Q: What are the starting molecules?

A: The target is a phage tail assembly protein from Methylobacterium tardum, possibly one domain of it: MSGGVEITLDHPIESDGVTHNVITVRPPTAEDFRRARRGNFTRYARGMALAAIVTGCSRDVLRKMEEADAAKVDDFLLRHSA

The binder is an antibody Fv, numbered sequentially along each chain: VH: QVQLQESGAELVRPGASVKLSCKASGYFLFNRYMNWVKQRPGQGLEWIGNIKPDDGKTNYNQKFKDKATLTVDKSSNTAYIQLSSPTSEDSAVYYCTRLFSLTYYWGQGTTLTVSA VL: DIQLTQSPALMSASPGEKVTMTCSASSSVRTVYWYQQKPRSSPKPWIYLTSNLASGVPARFSGSGSGTSYSLTISSMEAEDAATYYCQQVSTSPYTFGGGTKLELK

In silico complex, binder last:
Amino acid sequence: MSGGVEITLDHPIESDGVTHNVITVRPPTAEDFRRARRGNFTRYARGMALAAIVTGCSRDVLRKMEEADAAKVDDFLLRHSA
Amino acid sequence: QVQLQESGAELVRPGASVKLSCKASGYFLFNRYMNWVKQRPGQGLEWIGNIKPDDGKTNYNQKFKDKATLTVDKSSNTAYIQLSSPTSEDSAVYYCTRLFSLTYYWGQGTTLTVSA
Amino acid sequence: DIQLTQSPALMSASPGEKVTMTCSASSSVRTVYWYQQKPRSSPKPWIYLTSNLASGVPARFSGSGSGTSYSLTISSMEAEDAATYYCQQVSTSPYTFGGGTKLELK
């Protein structure tokens, strides 16, 4: 929680009977980046893995996220990757 | 940074299938659609559709659903638009665009000319 | 489909004049994007999420609006601002564009 933000989804997501209206994203750590690379050999897979680690969202939720909502997560991650 | 490199200008005969490409370079984050936009000479912008690279999901403007087929090669980070049975109405500049962070980046555009 | 109507279609302004152009949506949208396009060039991101200036856009530009009514304002016209400006909504597919406002230097 500390240092993280809540992101309200413009397009809520239904996954496994649960509706996701808000997700929480926290700043990634060096370990998070190392975990994201493990077994993920493309930038694409690494980006998904990192998002899963820092949001705690399932892959199904992340795959269903609309572009504009995903952009909010990506913008947060870019701001905290320097 | 993200760059979008589109294929070169094309001159085709009516009815000859044509496939234009857009290669993305730089850092890729998750769930990013590649969008395609058409602009006829001296006219405005028309959204054709988009495709999600990780699973190939597409959304089409209904106006273009029987004209355009969007595909992606995830291993090369390249998106494609194939135009069926081109006519002179398809002569235009075709742009690919992608949301990076909170801003849409645009390719340089590919000019397609369908000869009479 | 959500129709975006830009007004005026064509306008001119002298250096130093305040310029305002509008983008009206046929139904409510969450936000609009604005692009600047000059002849023989691709559109450039200009204003994102209604009111935020894209990188490199001069501070004389601003954007505002909500719901169905949006605007782009130039506080003091400069020659380099002559271009066509397009708005776009990405709230509901198809992600339609407005017809454009062509701004000429008077």

All structures here, and all verdicts on whether binding rises, falls or holds, come from computation rather than measurement.

Q: How does the design sit?

A: The heavy chain lies across the target's helices. Its Phe30 nestles among target Met48, Ala51, Leu62, Met65, Ala70 and Asp74, while CDR-H3 covers Glu67, Ala71, Asp75 and Leu78. Heavy Arg32 and Asp54 form salt bridges with target Asp74 and Arg63, and light Arg30 forms one with target Asp10.

Q: Step 1 makes heavy F30Y and F100M with light R30W and S91N. What happens?

A: Phe30 fills its pocket, Phe100 touches target Leu78, Arg30 pairs with Asp10, and Ser91 has no lasting contact. The modelled interface deteriorates sharply, and no reliable pose emerges. Burying a hydroxyl in a largely greasy pocket may contribute.

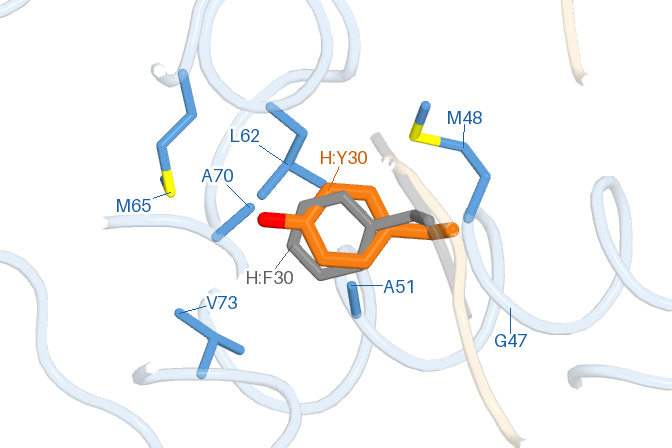
Heavy F30Y near target Met48, Leu62 and Met65, with the old side chain gray, the new orange and target residues blue. These views use one predicted model apiece and draw its polar contacts as dashes; some don't hold up in repeat predictions, and the text doesn't count them.

Q: What about heavy Y33N, L99V and S101L with light R30K?

A: Tyr33 and Leu99 lie against target Glu67, Leu99 also meets Ala71, Ser101 hydrogen-bonds to Asp75, and Arg30 holds Asp10. This scores far below the reference, with no dependable placement. Shorter side chains and a lost hydroxyl could both matter.

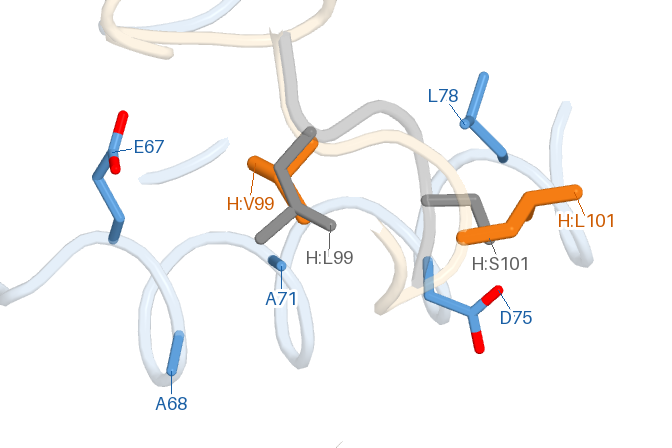
Heavy S101L and L99V near target Glu67, Ala71 and Asp75.

Q: And heavy F30T with D54A?

A: Phe30 occupies the pocket and Asp54 pairs with target Arg63. The pair is expected to hurt. The pose is uncertain, but threonine probably underfills the pocket, and alanine cannot form the salt bridge.

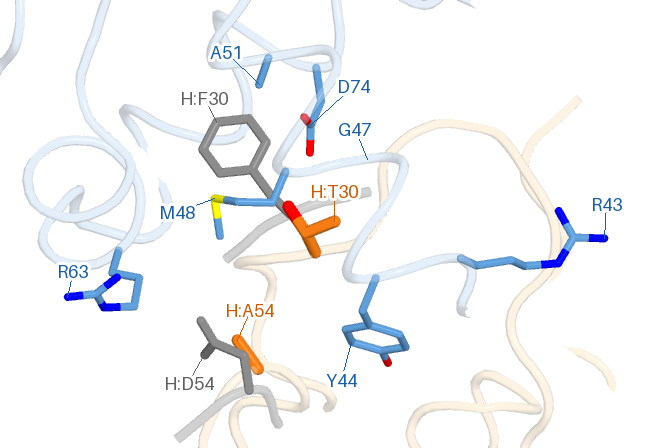
Heavy F30T and D54A near target Met48, Ala51 and Arg63.

Q: Step 4 combines heavy L29F, F30G, Y33F and S101D. How does it fare?

A: Beside the pocket residue Phe30, Leu29 touches target Asp74 and Leu78; Tyr33 meets Glu67 and Ser101 bonds to Asp75. It scores far lower and finds no settled pose. Glycine would empty the pocket, and aspartate may repel Asp75.

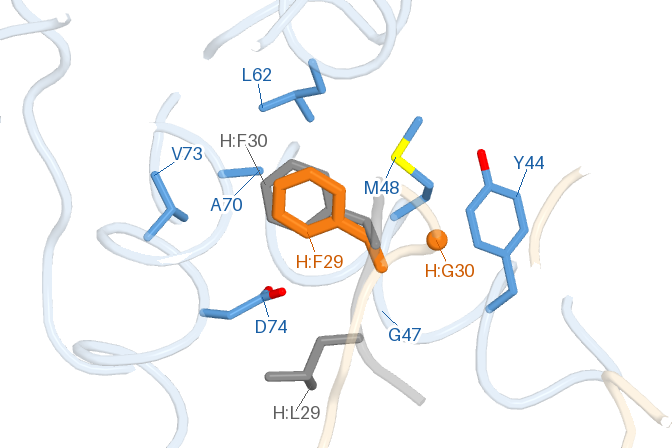
Heavy L29F and F30G near target Met48, Leu62 and Asp74.

Q: What do heavy F28D and F100M do?

A: Phe28 rests on target Arg43 and Tyr44, and Phe100 on Leu78. The modelled interface deteriorates. Without a trustworthy pose, lost aromatic packing is only a guess at the cause.

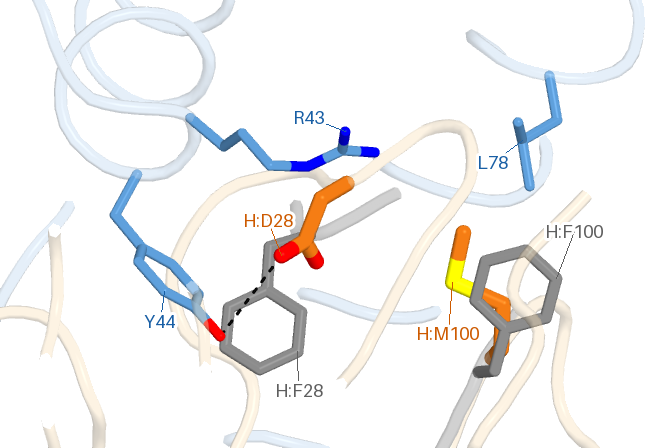
Heavy F28D and F100M near target Arg43, Tyr44 and Leu78.

Q: And heavy L99Y with light R30D?

A: Leu99 sits against target Glu67 and Ala71, and Arg30 pairs with Asp10. These mutations are expected to hurt badly, and the binder cannot be placed reliably. Tyrosine may crowd the helix, while aspartate would set like charges together.

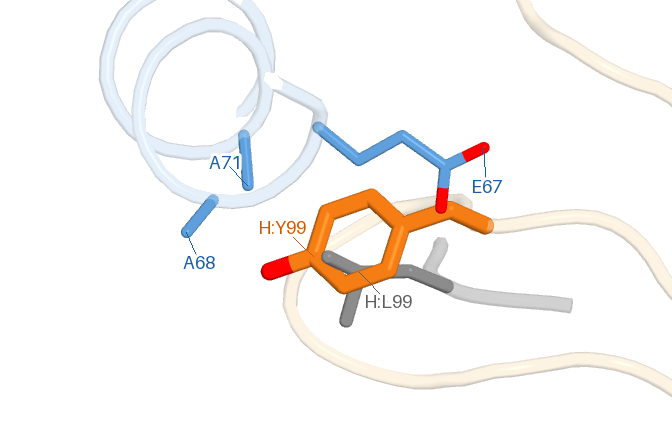
Heavy L99Y near target Glu67, Ala68 and Ala71.

Q: Step 7 makes heavy K52R and F100Y. What follows?

A: Lys52 bonds to the backbone of target Arg63, and Phe100 touches Leu78. The design scores above the reference and replaces it. Arg52 only grazes Arg63, and Tyr100 keeps Leu78. Heavy Tyr27 gains a bond to target Ser81, and heavy Phe28 leaves Tyr44 and picks up Arg46 and Gly47. The gain may reflect this reseating; neither mutation is isolated.

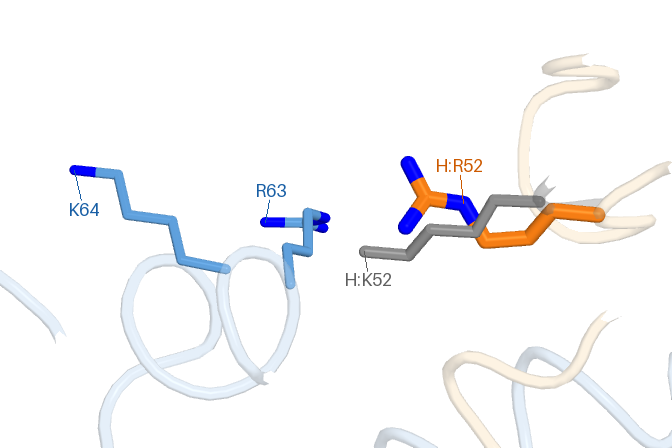
Heavy K52R near target Arg63 and Lys64.

Q: What about heavy L29S with D54A?

A: Leu29 now rests on target Asp74, and Asp54 merely brushes Tyr44 and Met48. This scores below the reference. Both new side chains make only faint contact, and heavy Tyr27 loses Ser81. Losing leucine's packing may outweigh small gains nearby.

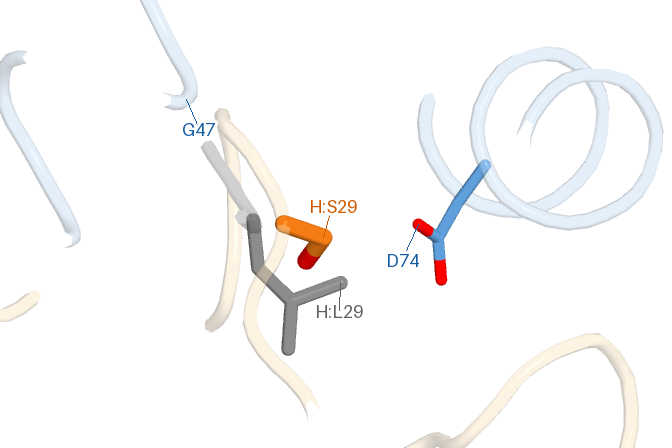
Heavy L29S near target Gly47 and Asp74.

Q: And heavy D54A with light T92S?

A: Asp54 skims target Tyr44 and Met48, while Thr92 has no regular partner. The modelled interface deteriorates. Neither replacement holds the target; the Tyr27 bond disappears, as does light Arg30's packing on Asp10. These indirect losses may account for it.

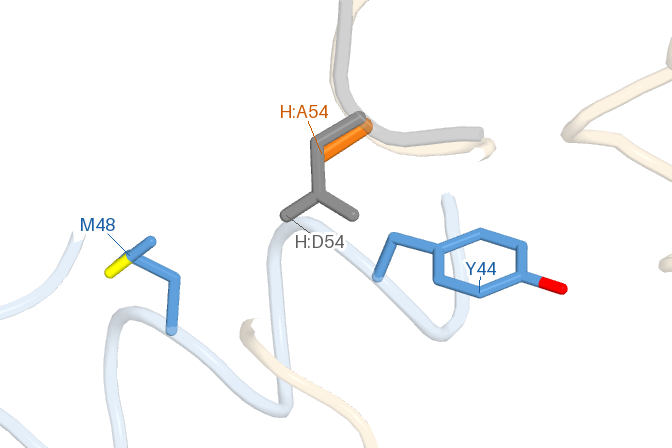
Heavy D54A near target Tyr44 and Met48.

Q: Step 10 combines heavy L29S, R32P, D54A and G56D. What is the verdict?

A: Leu29 touches target Asp74. Arg32 forms a salt bridge with it and lies along Glu67, Ala70 and Ala71. Asp54 makes glancing contact and Gly56 nothing steady. The set is expected to help and becomes the reference.

Ser29 now hydrogen-bonds to Asp74, Pro32 meets Tyr44, and Ala54 rests on Arg63, while Asp56 stays free. Heavy Tyr33 gains Glu66 and the Met65 backbone. Since L29S with D54A scored lower in step 8, R32P, G56D or both seem to change their context, perhaps through proline reshaping CDR-H1.

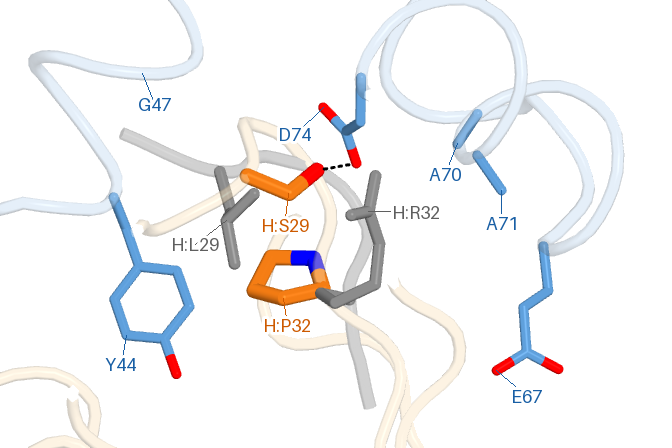
Heavy R32P and L29S near target Tyr44, Ala71 and Asp74.

Q: What about heavy N35R with light R30S?

A: Asn35 bonds to target Glu67, and Arg30 holds Asp10 through packing and a backbone bond. The result scores far below the reference. Arg35 hardly reaches Glu67, heavy Tyr104 loses that residue too, and Ser30 lets go of Asp10. Despite its complementary charge, arginine may be too bulky at heavy 35.

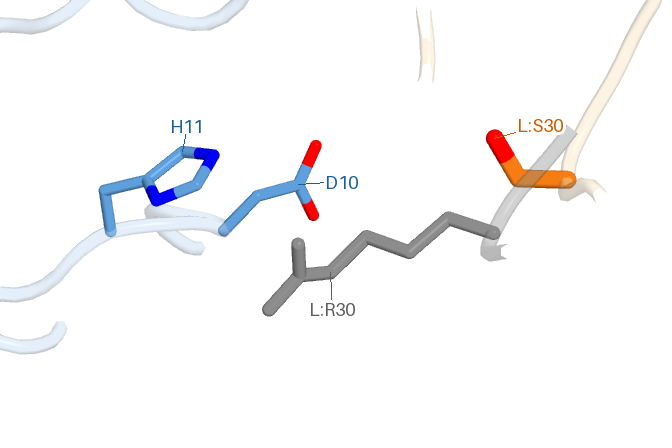
Light R30S near target Asp10 and His11.

Q: And heavy F28P with P32L?

A: Phe28 covers target Arg43 and Tyr44, and Pro32 touches Tyr44. The modelled interface deteriorates greatly. Pro28 keeps only Arg43, Leu32 scarcely meets Tyr44, and neighbouring residues lose Arg63 and Glu66. Moving the proline plausibly distorts the loop.

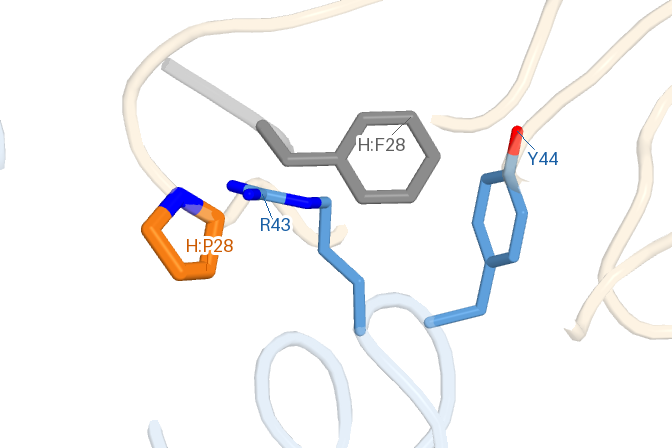
Heavy F28P near target Arg43 and Tyr44.

Q: Step 13 makes heavy F28Y, F30V, S101K and Y104H. How does that go?

A: Phe28 lies on target Arg43 and Tyr44, Phe30 fills the pocket, and Ser101 and Tyr104 bond to Asp75 and Glu67. These mutations are expected to hurt considerably. Tyr28 keeps only Arg43, Val30 packs against just Ala51 while bonding to Asp74 through its backbone, Lys101 turns to Leu78, and His104 disengages. A hollow pocket and lost side-chain bonds probably add up.

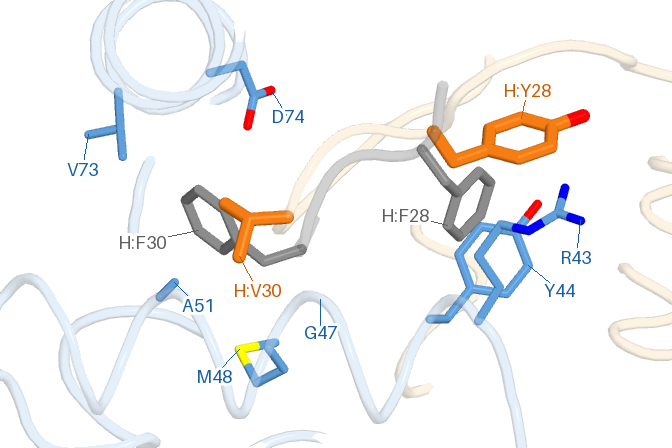
Heavy F30V and F28Y near target Arg43, Met48 and Ala51.

Q: What do light V90T and S93Y do?

A: Neither original residue has a steady target contact. The modelled interface improves, so both are carried forward. Tyr93 hydrogen-bonds to target Glu66, and light Tyr95 gains a bond to Glu67. Tyrosine's reach is a likely reason, though Thr90, still out of contact, could help shape the loop.

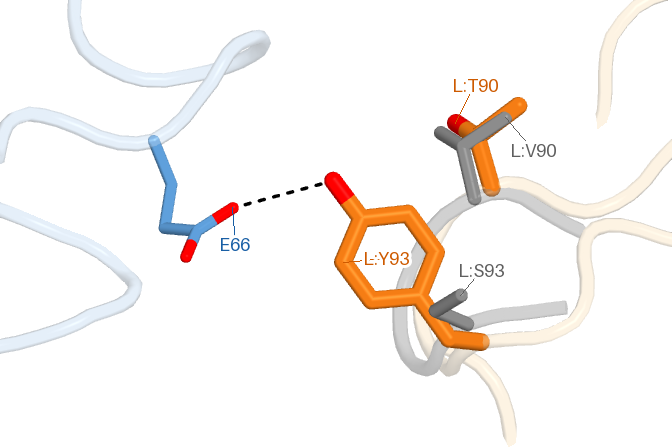
Light S93Y and V90T with target Glu66.

Q: And heavy F30L with Y104D?

A: Phe30 sits in the pocket, and Tyr104 packs against and bonds to target Glu67. This scores far lower, without a credible pose. Leucine may fill the pocket less well, and aspartate would likely repel Glu67.

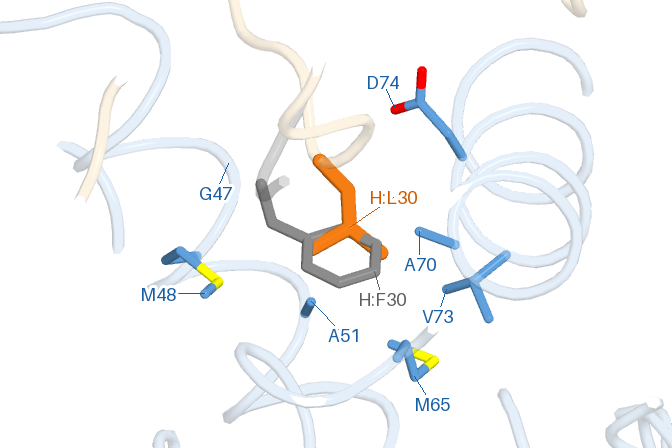
Heavy F30L near target Met48, Met65 and Val73.

Q: Step 16 pairs heavy P53V with light A54D. What happens?

A: Neither residue consistently touches the target. The design scores about level, and the reference stays. Both replacements remain out of contact, which probably explains the tolerance. Heavy Phe30 gains a backbone bond to Asp74 while heavy Ala54 loses Arg63.

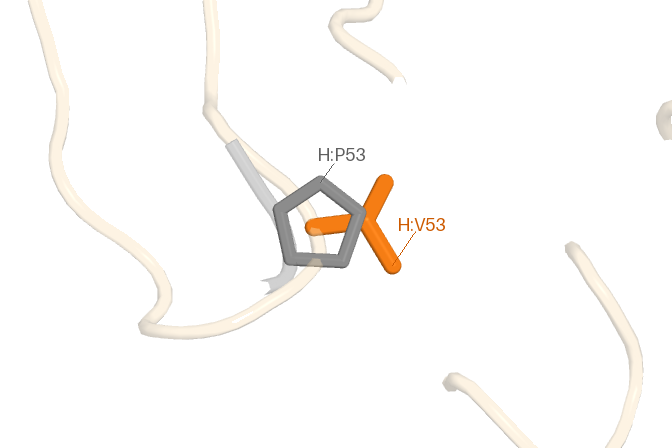
Heavy P53V, with no target residue close enough to draw.

Q: What about heavy F30P, D55T, L99F and L102E?

A: Phe30 fills the pocket, Asp55 brushes target Arg63, Leu99 covers Glu67 and Ala71, and Leu102 covers Ala71 and Asp75. The modelled interface deteriorates steeply. Thr55 packs against Arg63 and Phe99 adds Ala68, but Pro30 touches only Gly47 and Asp74, and Glu102 barely reaches Asp75. The vacated pocket and charge repulsion likely outweigh the additions.

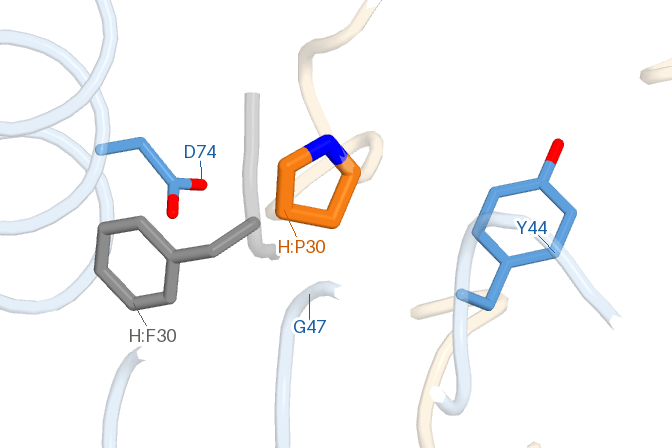
Heavy F30P near target Tyr44, Gly47 and Asp74, with the old binder laid onto the new pose.

Q: And heavy P53V with light T31N?

A: Neither position has a lasting target partner. The pair is expected to make little difference, and is not kept. The new side chains also stay clear, and heavy Lys74's lost contact with target Tyr44 apparently costs little.

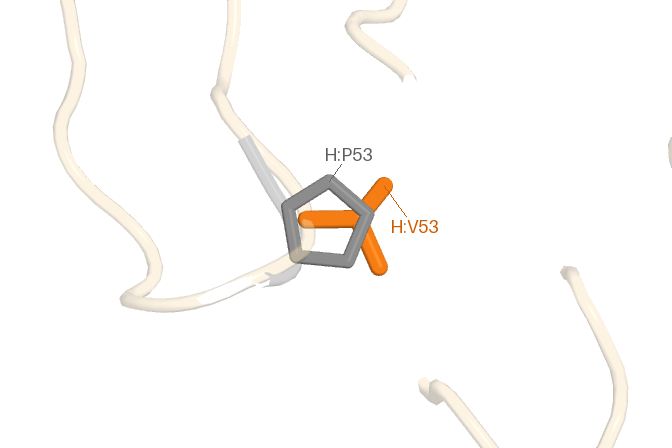
Heavy P53V, shown without target residues because none is near enough.

Q: Which design is best overall?

A: The one from step 14, which scores far above the start and has a confidently predicted interface. It carries heavy L29S, R32P, K52R, D54A, G56D and F100Y, plus light V90T and S93Y: VH: QVQLQESGAELVRPGASVKLSCKASGYFSFNPYMNWVKQRPGQGLEWIGNIRPADDKTNYNQKFKDKATLTVDKSSNTAYIQLSSPTSEDSAVYYCTRLYSLTYYWGQGTTLTVSA VL: DIQLTQSPALMSASPGEKVTMTCSASSSVRTVYWYQQKPRSSPKPWIYLTSNLASGVPARFSGSGSGTSYSLTISSMEAEDAATYYCQQTSTYPYTFGGGTKLELK

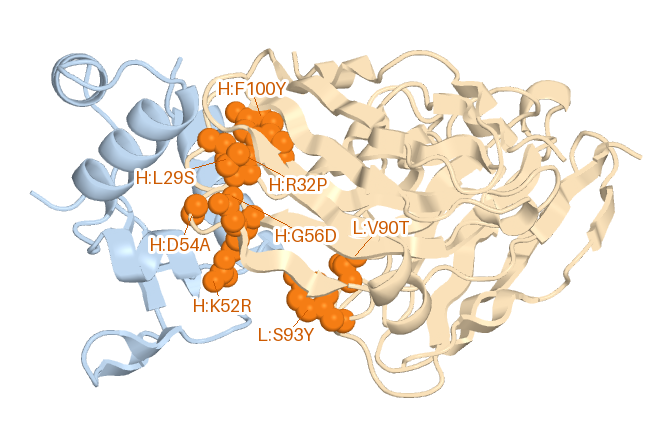
The final complex, with the target pale blue, the binder pale orange and side chains that differ from the start as orange spheres.

Q: What does this target want from a binder?

A: The predictions favor phenylalanine at heavy 30, in the pocket lined by target Met48, Ala51, Leu62, Met65, Ala70 and Val73. Every step replacing it scores lower, though always alongside other mutations.

They also favor neutral hydrogen-bond donors facing the acidic residues: light Tyr93 for Glu66; heavy Asn35, heavy Tyr104 and light Tyr95 for Glu67; heavy Ser29, in the Pro32 loop, for Asp74; and heavy Ser101 for Asp75. Heavy Leu99 and Leu102 supply nonpolar cover for Ala71, heavy Phe28 and Pro32 pack at Gly47 and Tyr44, and arginines at heavy 52 and light 30 hold the target backbone at Arg63, Lys64 and Asp10.

With the caution that these mutations come in groups, the predictions argue against shrinking heavy Phe30, crowding heavy 35, moving the CDR-H1 proline, or placing acids opposite the target's own.